The target is the Exocyst complex component Sec3 C-terminal domain-containing protein, from Bilateria.

Target sequence: MSFLLLTAQAFLRNFVMLQLFFEGVQAKVAQGVKESEISYQMAYSKPELRKVIREYPAREVKKGLDMFYDNIYGYLQVVWRAMQEEFIQQYKYIEELIQRCYPGSMIVLDFSIQNILEFFSEIARSH

Starting minibinder: SGRYPTIPILAAEVVELIRRQPSAETMRKVREAHRRIARGEDVIDVLRDLKRELERIVEAAEAQ

In silico complex, binder last:
Amino acid sequence: MSFLLLTAQAFLRNFVMLQLFFEGVQAKVAQGVKESEISYQMAYSKPELRKVIREYPAREVKKGLDMFYDNIYGYLQVVWRAMQEEFIQQYKYIEELIQRCYPGSMIVLDFSIQNILEFFSEIARSH
Amino acid sequence: SGRYPTIPILAAEVVELIRRQPSAETMRKVREAHRRIARGEDVIDVLRDLKRELERIVEAAEAQ
């Protein structure tokens, strides 16, 4: 598997599909749809959000982060810490949008901030 | 902003360029980029600059 293809798998675990989903949500909000009513839009219904979240099971997210470490750290070690910070920021932003747009739904990602920190620690140790 | 995460993408592109031309000049540029980041410069800006510089190095080397 080519280097670029391997790193593309890591990109899938950096929330790109959720970011695209919520960019669409924000476009609807900019058009006048109330944020708390976004789930009534067919494209942004609860089932549609759940479909996108299914692309981020904890095991695959950890695998993507591990592949990023394996392919990048030896060349650009300072980027690992910057990527960790960006990943945590993206996670927090996505969680905030879910809570605002789907209040009371109990829709959650398959992993928590604590899981993310454990992923980072385990990946560094398994070097 | 609602942008894609750019650090993993830029990092992968930079590493690909390093792997294609791991010359002394390439490594000097990488070390300079590390120093800029250590001083607190924006990681995305530093990686974009590094990518541009490495593209020139790789292009020059492959033209021979």
């Amino acid at each position: 598997m080519s280097f670029l293809l391997l790193t593309a798998q890591a990109f899938l675990r950096n929330f790109v599909m959720l970011q695209l989903f919520f960019e669409g949500v924000q476009a609807k909000v900019a058009q006048g749809v109330k944020e708390s009513e976004i789930s009534y839009q067919m494209a942004y219904s609860k089932p549609e959000l759940r479909k996108v979240i299914r692309e981020y099971p904890a095991r695959e997210v950890k695998k993507g982060l591990d592949m990023f470490y394996d392919n990048i750290y030896g060349y650009l070690q300072v980027v690992w810490r910057a990527m960790q910070e960006e990943f945590i920021q993206q996670y927090k932003y996505i969680e905030e949008l879910i809570q605002r747009c789907y209040p009371g739904s109990m829709i959650v990602l398959d992993f928590s901030i604590q899981n993310i920190l454990e992923f980072f620690s385990e990946i560094a140790r398994s070097h | 902003s609602g942008r894609y995460p750019t650090i993993p993408i830029l990092a992968a592109e930079v590493v690909e360029l390093i792997r294609r031309q791991p010359s002394a000049e390439t490594m000097r540029k990488v070390r300079e980029a590390h120093r800029r980041i250590a001083r607190g410069e924006d990681v995305i800006d530093v990686l974009r600059d590094l990518k541009r510089e490495l593209e020139r190095i790789v292009e020059a080397a492959e033209a021979q």

All structures and binding changes here are computed predictions, not laboratory measurements.

Q: Determine whether predicted binding rises after mutating H to Q at position 34 of the binder.

A: Yes, it rises, and this becomes the baseline. In the binder's second helix, H34 rested against target L76 and V78. Q34 keeps those contacts and adds hydrogen bonds to the backbone of target Y75, Q77 and V78. Its flexible amide, both donor and acceptor, probably suits this exposed backbone.

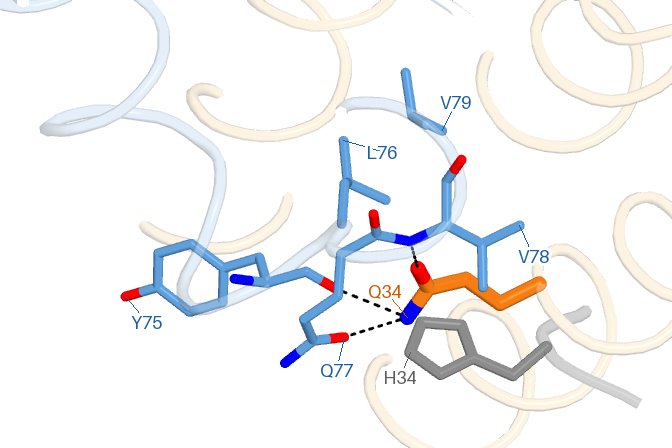
H to Q at position 34 beside target Y75 to V79, with the old side chain gray, the new one orange and target residues blue. The close-ups each come from a single predicted structure, whose polar contacts are dashed; only those that persist from model to model count as bonds in the text.

Q: Quick sanity check on Y to M at position 4: predicted gain, loss, or wash?

A: Loss, so the baseline stays. Y4, in the binder's first helix, lay against target F11, F15, F87 and Q90, whereas M4 only grazes target Q19. A flexible chain seems a poor substitute for a broad ring among these phenylalanines.

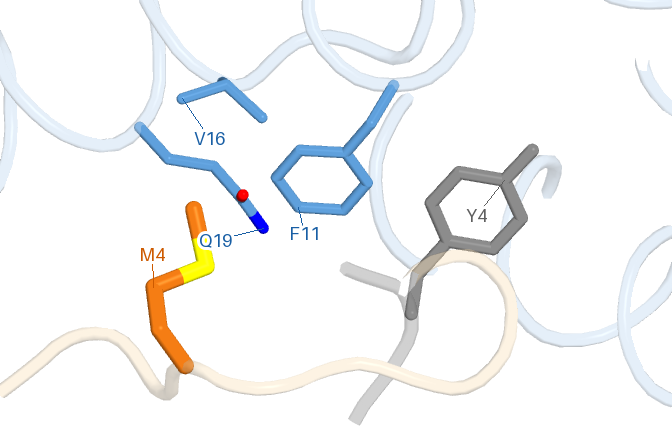
Y to M at position 4 near target F11, V16 and Q19, with the old binder overlaid on the new pose.

Q: Does P to A at position 8 improve the modelled fit with the target?

A: Yes, predicted binding improves, and the mutation joins Q34 in the baseline. Binder P8 touched target F11 and F68, while alanine keeps only F68, so contacts do not explain the gain. Alanine may help by restoring the backbone hydrogen bond that proline denies the first helix.

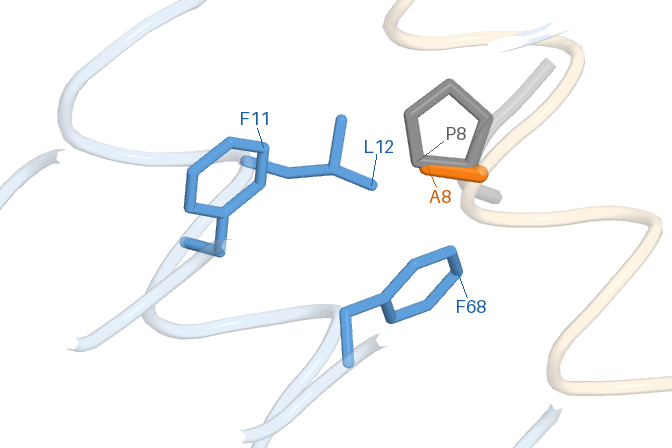
P to A at position 8, with target F11, L12 and F68.

Q: What is the net effect on predicted binding of changing Q to K at position 34?

A: A large net loss. K34 still touches target V78 but gives up L76 and the backbone hydrogen bonds, and binder V15 loses target L4, I72 and Y75. Lysine can donate hydrogen bonds but cannot accept them, and probably cannot reproduce the amide's arrangement.

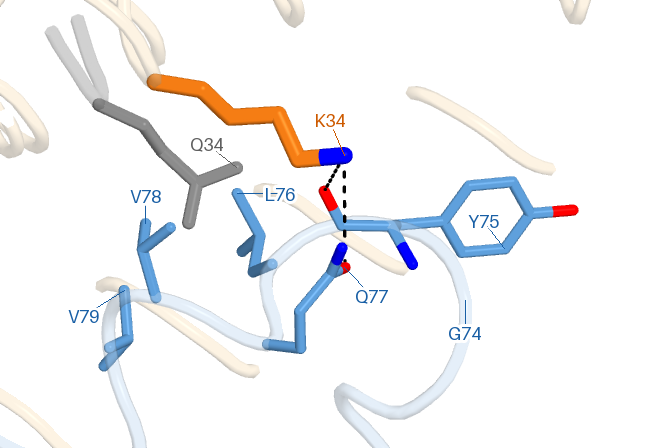
Q to K at position 34, with target G74 to V79.

Q: Determine whether predicted binding rises after G to L at position 2.

A: No, it falls. In the binder's opening loop, G2 skimmed target Q19 and E23. Leucine presses against both, while binder R19 loses target Y75. A greasy side chain probably gains little from these polar neighbours, and glycine's flexibility may be missed.

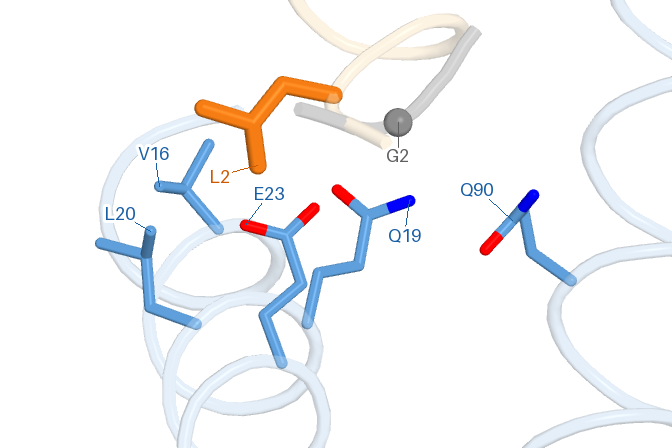
G to L at position 2, with target V16, Q19, L20 and E23.

Q: Is V to Q at position 15 a predicted gain, loss, or wash?

A: A large loss. From the first helix, binder V15 nestled among target L4, I72, Y75 and L76. With glutamine, the complex cannot be modelled confidently. The likely cost is burying a longer, polar side chain in a hydrophobic patch.

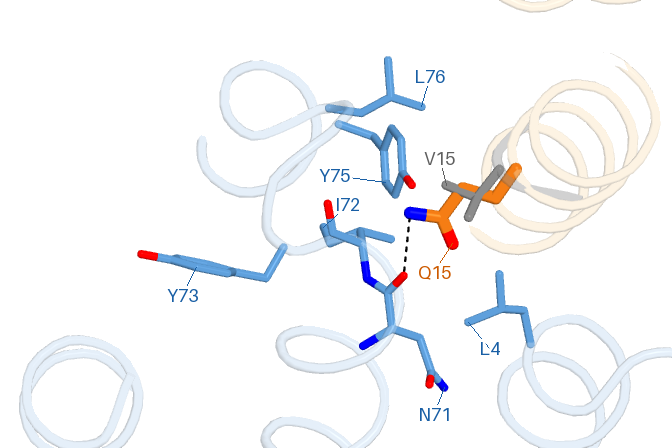
V to Q at position 15, with target L4, I72, Y75 and L76.

Q: Does V to W at position 43 improve modelled complementarity?

A: No, predicted binding worsens sharply. V43, in the binder's third helix, sat against target A82, and the tryptophan variant has no reliable placement. Valine meeting alanine suggests a narrow gap with too little room for an indole ring.

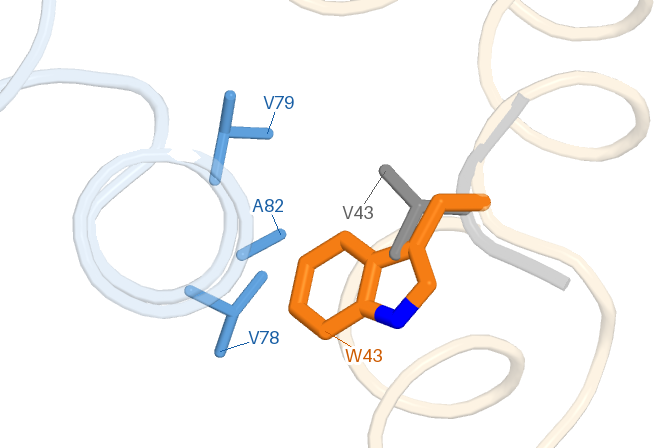
V to W at position 43, with target V78, V79 and A82.

Q: How does predicted binding change overall with R to H at position 3?

A: It drops steeply. Binder R3, early in the first helix, formed a salt bridge with target E86. H3 touches target E23 instead, and binder Y4 loses target M83 and F87. Shorter and mostly uncharged, histidine apparently cannot hold this end of the helix in place.

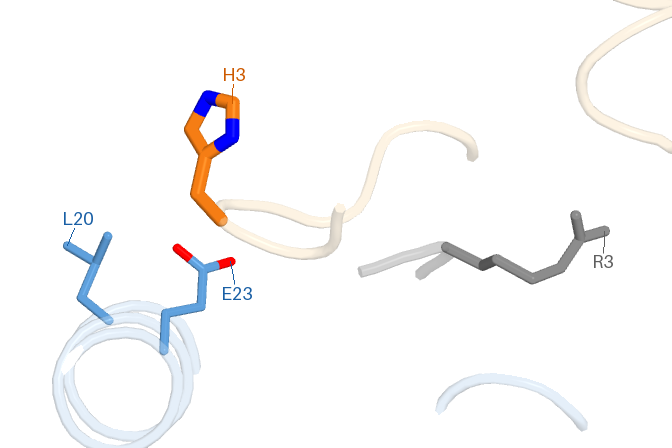
R to H at position 3 near target L20 and E23, with the old binder overlaid on the new pose.

Q: Determine whether predicted binding rises after A to D at position 8.

A: No, it falls a long way. The binder's alanine faced target F68, and with aspartate no trustworthy pose emerges. A carboxylate is costly to strip of water, and this hydrophobic surface probably offers nothing in return.

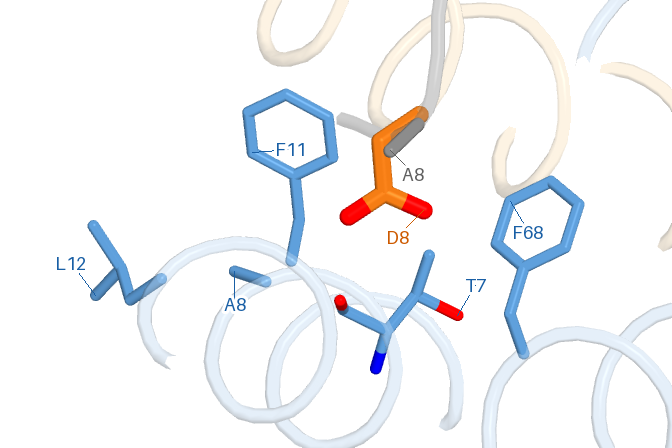
A to D at position 8, with target F11, L12 and F68.

Q: Quick check on E to L at position 16: predicted gain, loss, or wash?

A: Wash, so E16 stays. This first-helix glutamate touched target S2, and leucine touches target L4 instead. Exchanging a polar contact for a hydrophobic one has little effect, suggesting a tolerant position at the interface's edge.

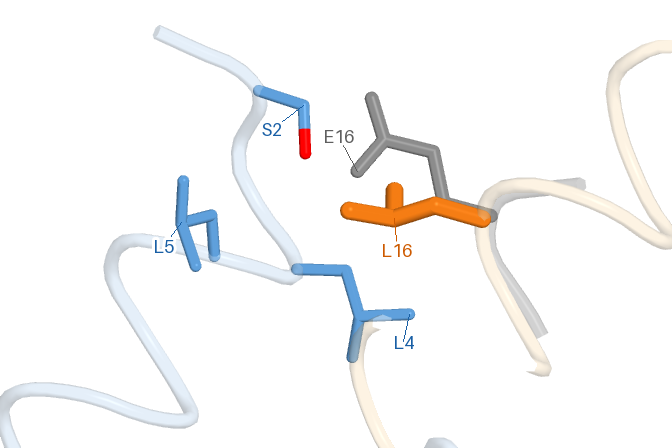
E to L at position 16, with target S2, L4 and L5.

Q: Does Q to Y at position 34 improve the modelled fit?

A: No, predicted binding is far worse, and the binder's position becomes uncertain. Glutamine was hydrogen-bonded to the backbone of target Y75, Q77 and V78. A bulky, rigid tyrosine probably cannot do the same. Set beside histidine and lysine, it suggests that this site needs the amide's particular geometry.

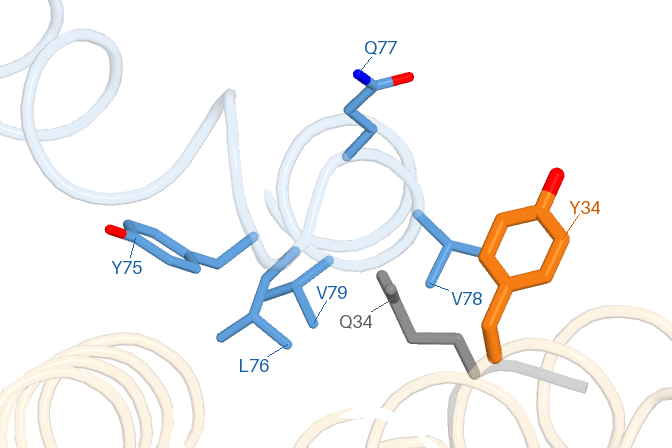
Q to Y at position 34, with target Y75 to V79.

Q: What is the net effect on predicted binding of changing Y to F at position 4?

A: A large net gain, and F4 enters the baseline. Phenylalanine keeps tyrosine's contacts with target F15, M83, E86 and F87 and adds L12. Further along, binder E16 reaches target L4 and L5, and binder R19 hydrogen-bonds to target N71. Removing the hydroxyl plausibly lets the ring settle into a largely hydrophobic pocket without burying a polar group.

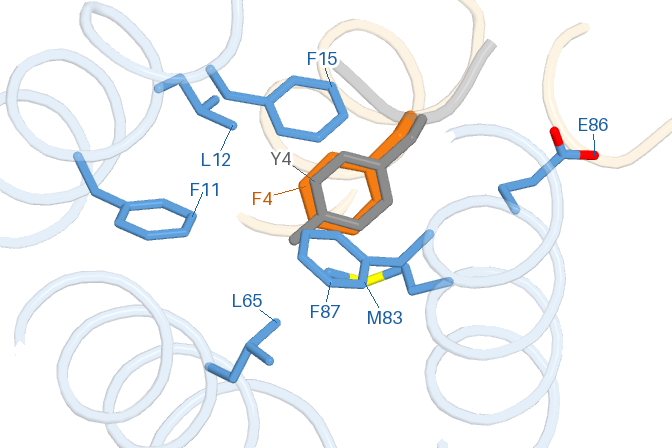
Y to F at position 4, with target L12, F15, M83, E86 and F87.

Q: Determine whether predicted binding rises after F to I at position 4.

A: No, it falls sharply. Isoleucine retains target M83, E86 and F87 and picks up Q90, but loses L12 and F15. Binder P5 also loses target F15. As with methionine, hydrophobicity alone seems insufficient: spanning this pocket appears to take a flat ring.

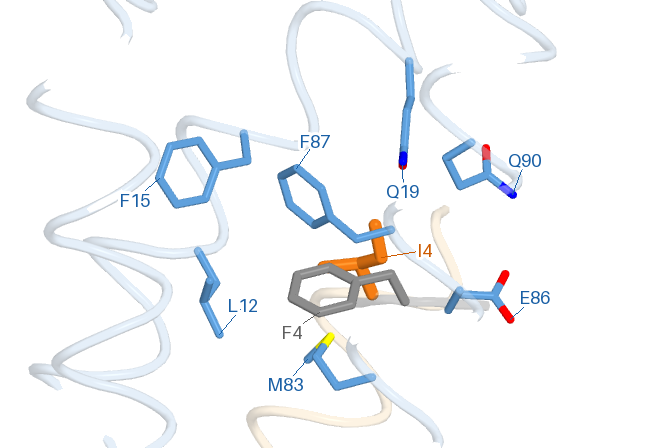
F to I at position 4, with target L12, F15, M83, F87 and Q90.

Q: For A to E at position 12, is the prediction a gain, loss, or wash?

A: A large loss. Binder A12, in the first helix, lay against target L4. Glutamate meets target F68 instead, while binder F4 and I9 lose target L12 and binder V15 loses target L4. A longer, charged side chain probably disturbs the helix's close hydrophobic packing.

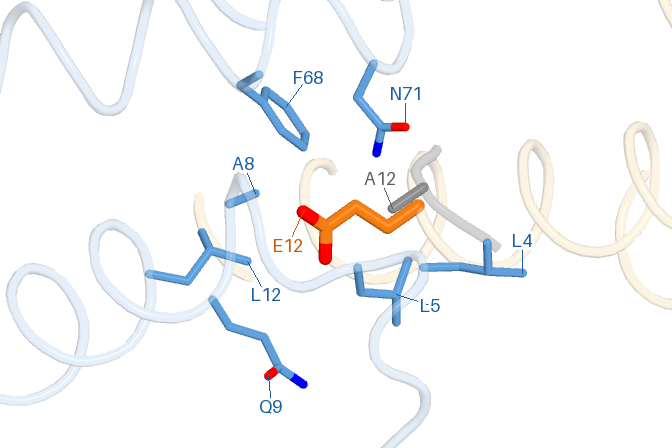
A to E at position 12, with target L4, L12 and F68.

Q: Does A to H at position 8 improve modelled complementarity?

A: No, predicted binding worsens greatly. Histidine keeps alanine's contacts with target L12 and F68 and adds target A8 and F11, but binder A11 loses target I72 and binder R19 loses target Y75. The polar ring may wedge the helix out of place. Alanine, the smallest residue tried here, fares best.

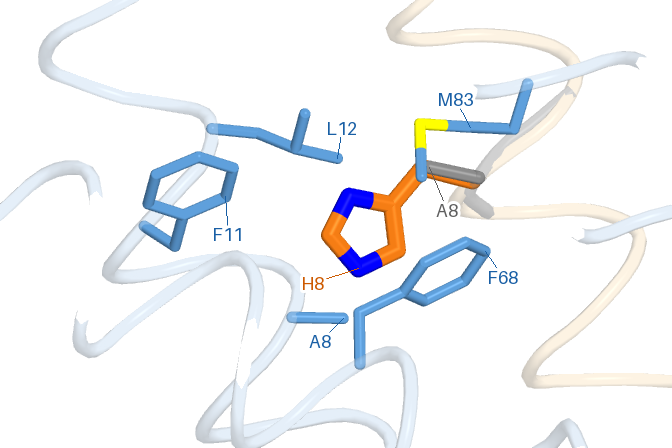
A to H at position 8, with target A8, F11, L12 and F68.

Q: What does I to V at position 37 do to predicted binding overall?

A: There is essentially no net effect, and I37 stays. Either residue reaches target V78 from the binder's second helix, and with valine, binder V43 also meets target V79. Isoleucine's extra carbon seems dispensable.

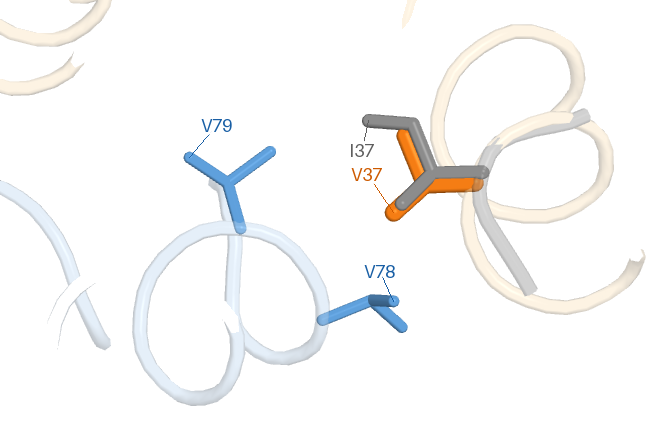
I to V at position 37, with target V78 and V79.

Q: Determine whether predicted binding rises after F to H at position 4.

A: No, it falls steeply. H4 leaves the pocket formed by target L12, F15, M83, E86 and F87 and only brushes target Q19 and E23. Binder R3 also loses its salt bridge to target E86. A ring alone is apparently not enough when it is smaller and more polar.

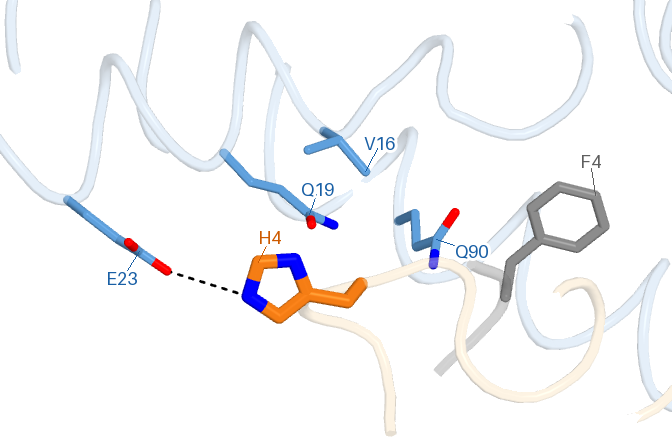
F to H at position 4 near target Q19 and E23, with the old binder overlaid on the new pose.

Q: Quick sanity check on A to Y at position 12: predicted gain, loss, or wash?

A: Loss, though milder than with glutamate. Tyrosine keeps target L4 and adds target A8, F68 and N71. However, binder F4 loses target E86, binder V15 loses target L4, and binder E16 loses target L5. The ring's own packing may only partly repay the disturbance its bulk causes.

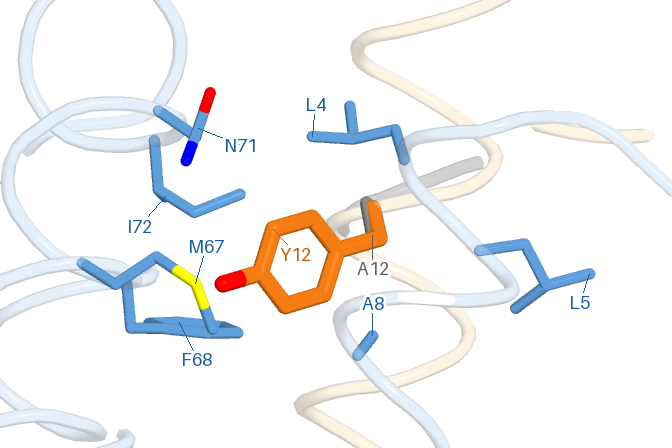
A to Y at position 12, with target L4, A8, F68 and N71.

The best design overall carries H to Q at position 34, P to A at position 8 and Y to F at position 4. It has a confidently modelled interface and is predicted to bind far better than the starting design.

Final sequence: SGRFPTIAILAAEVVELIRRQPSAETMRKVREAQRRIARGEDVIDVLRDLKRELERIVEAAEAQ

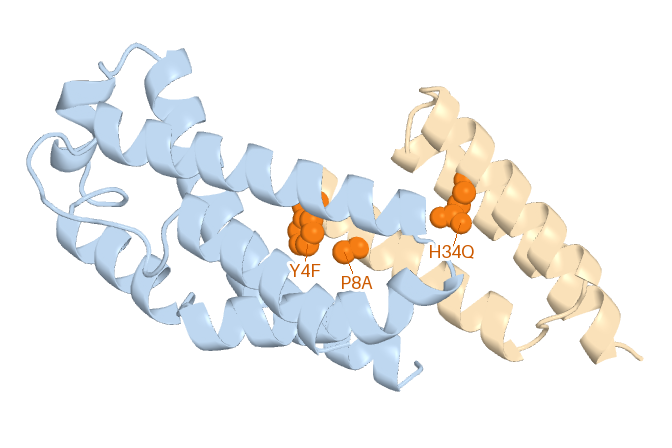
The final complex, with the target pale blue, the binder pale orange and the side chains changed from the start as orange spheres.

The predictions favor a first helix that lies close against the target's hydrophobic surface. Binder position 4 does best with phenylalanine, set among target L12, F15, M83 and F87. Positions 8 and 12 favor alanine, and position 15 favors valine over glutamine against target L4, I72 and Y75. Polar support comes from binder R3, paired with target E86, and from binder Q34, bonded to the target backbone around Y75 to V79.

Binder positions 16 and 37 tolerate the substitutions tried, while position 2 prefers glycine to leucine. The predictions argue against charge or bulk at positions 8 and 12, tryptophan at 43, a non-aromatic or polar residue at 4, and giving up the arginine at 3 or the amide at 34.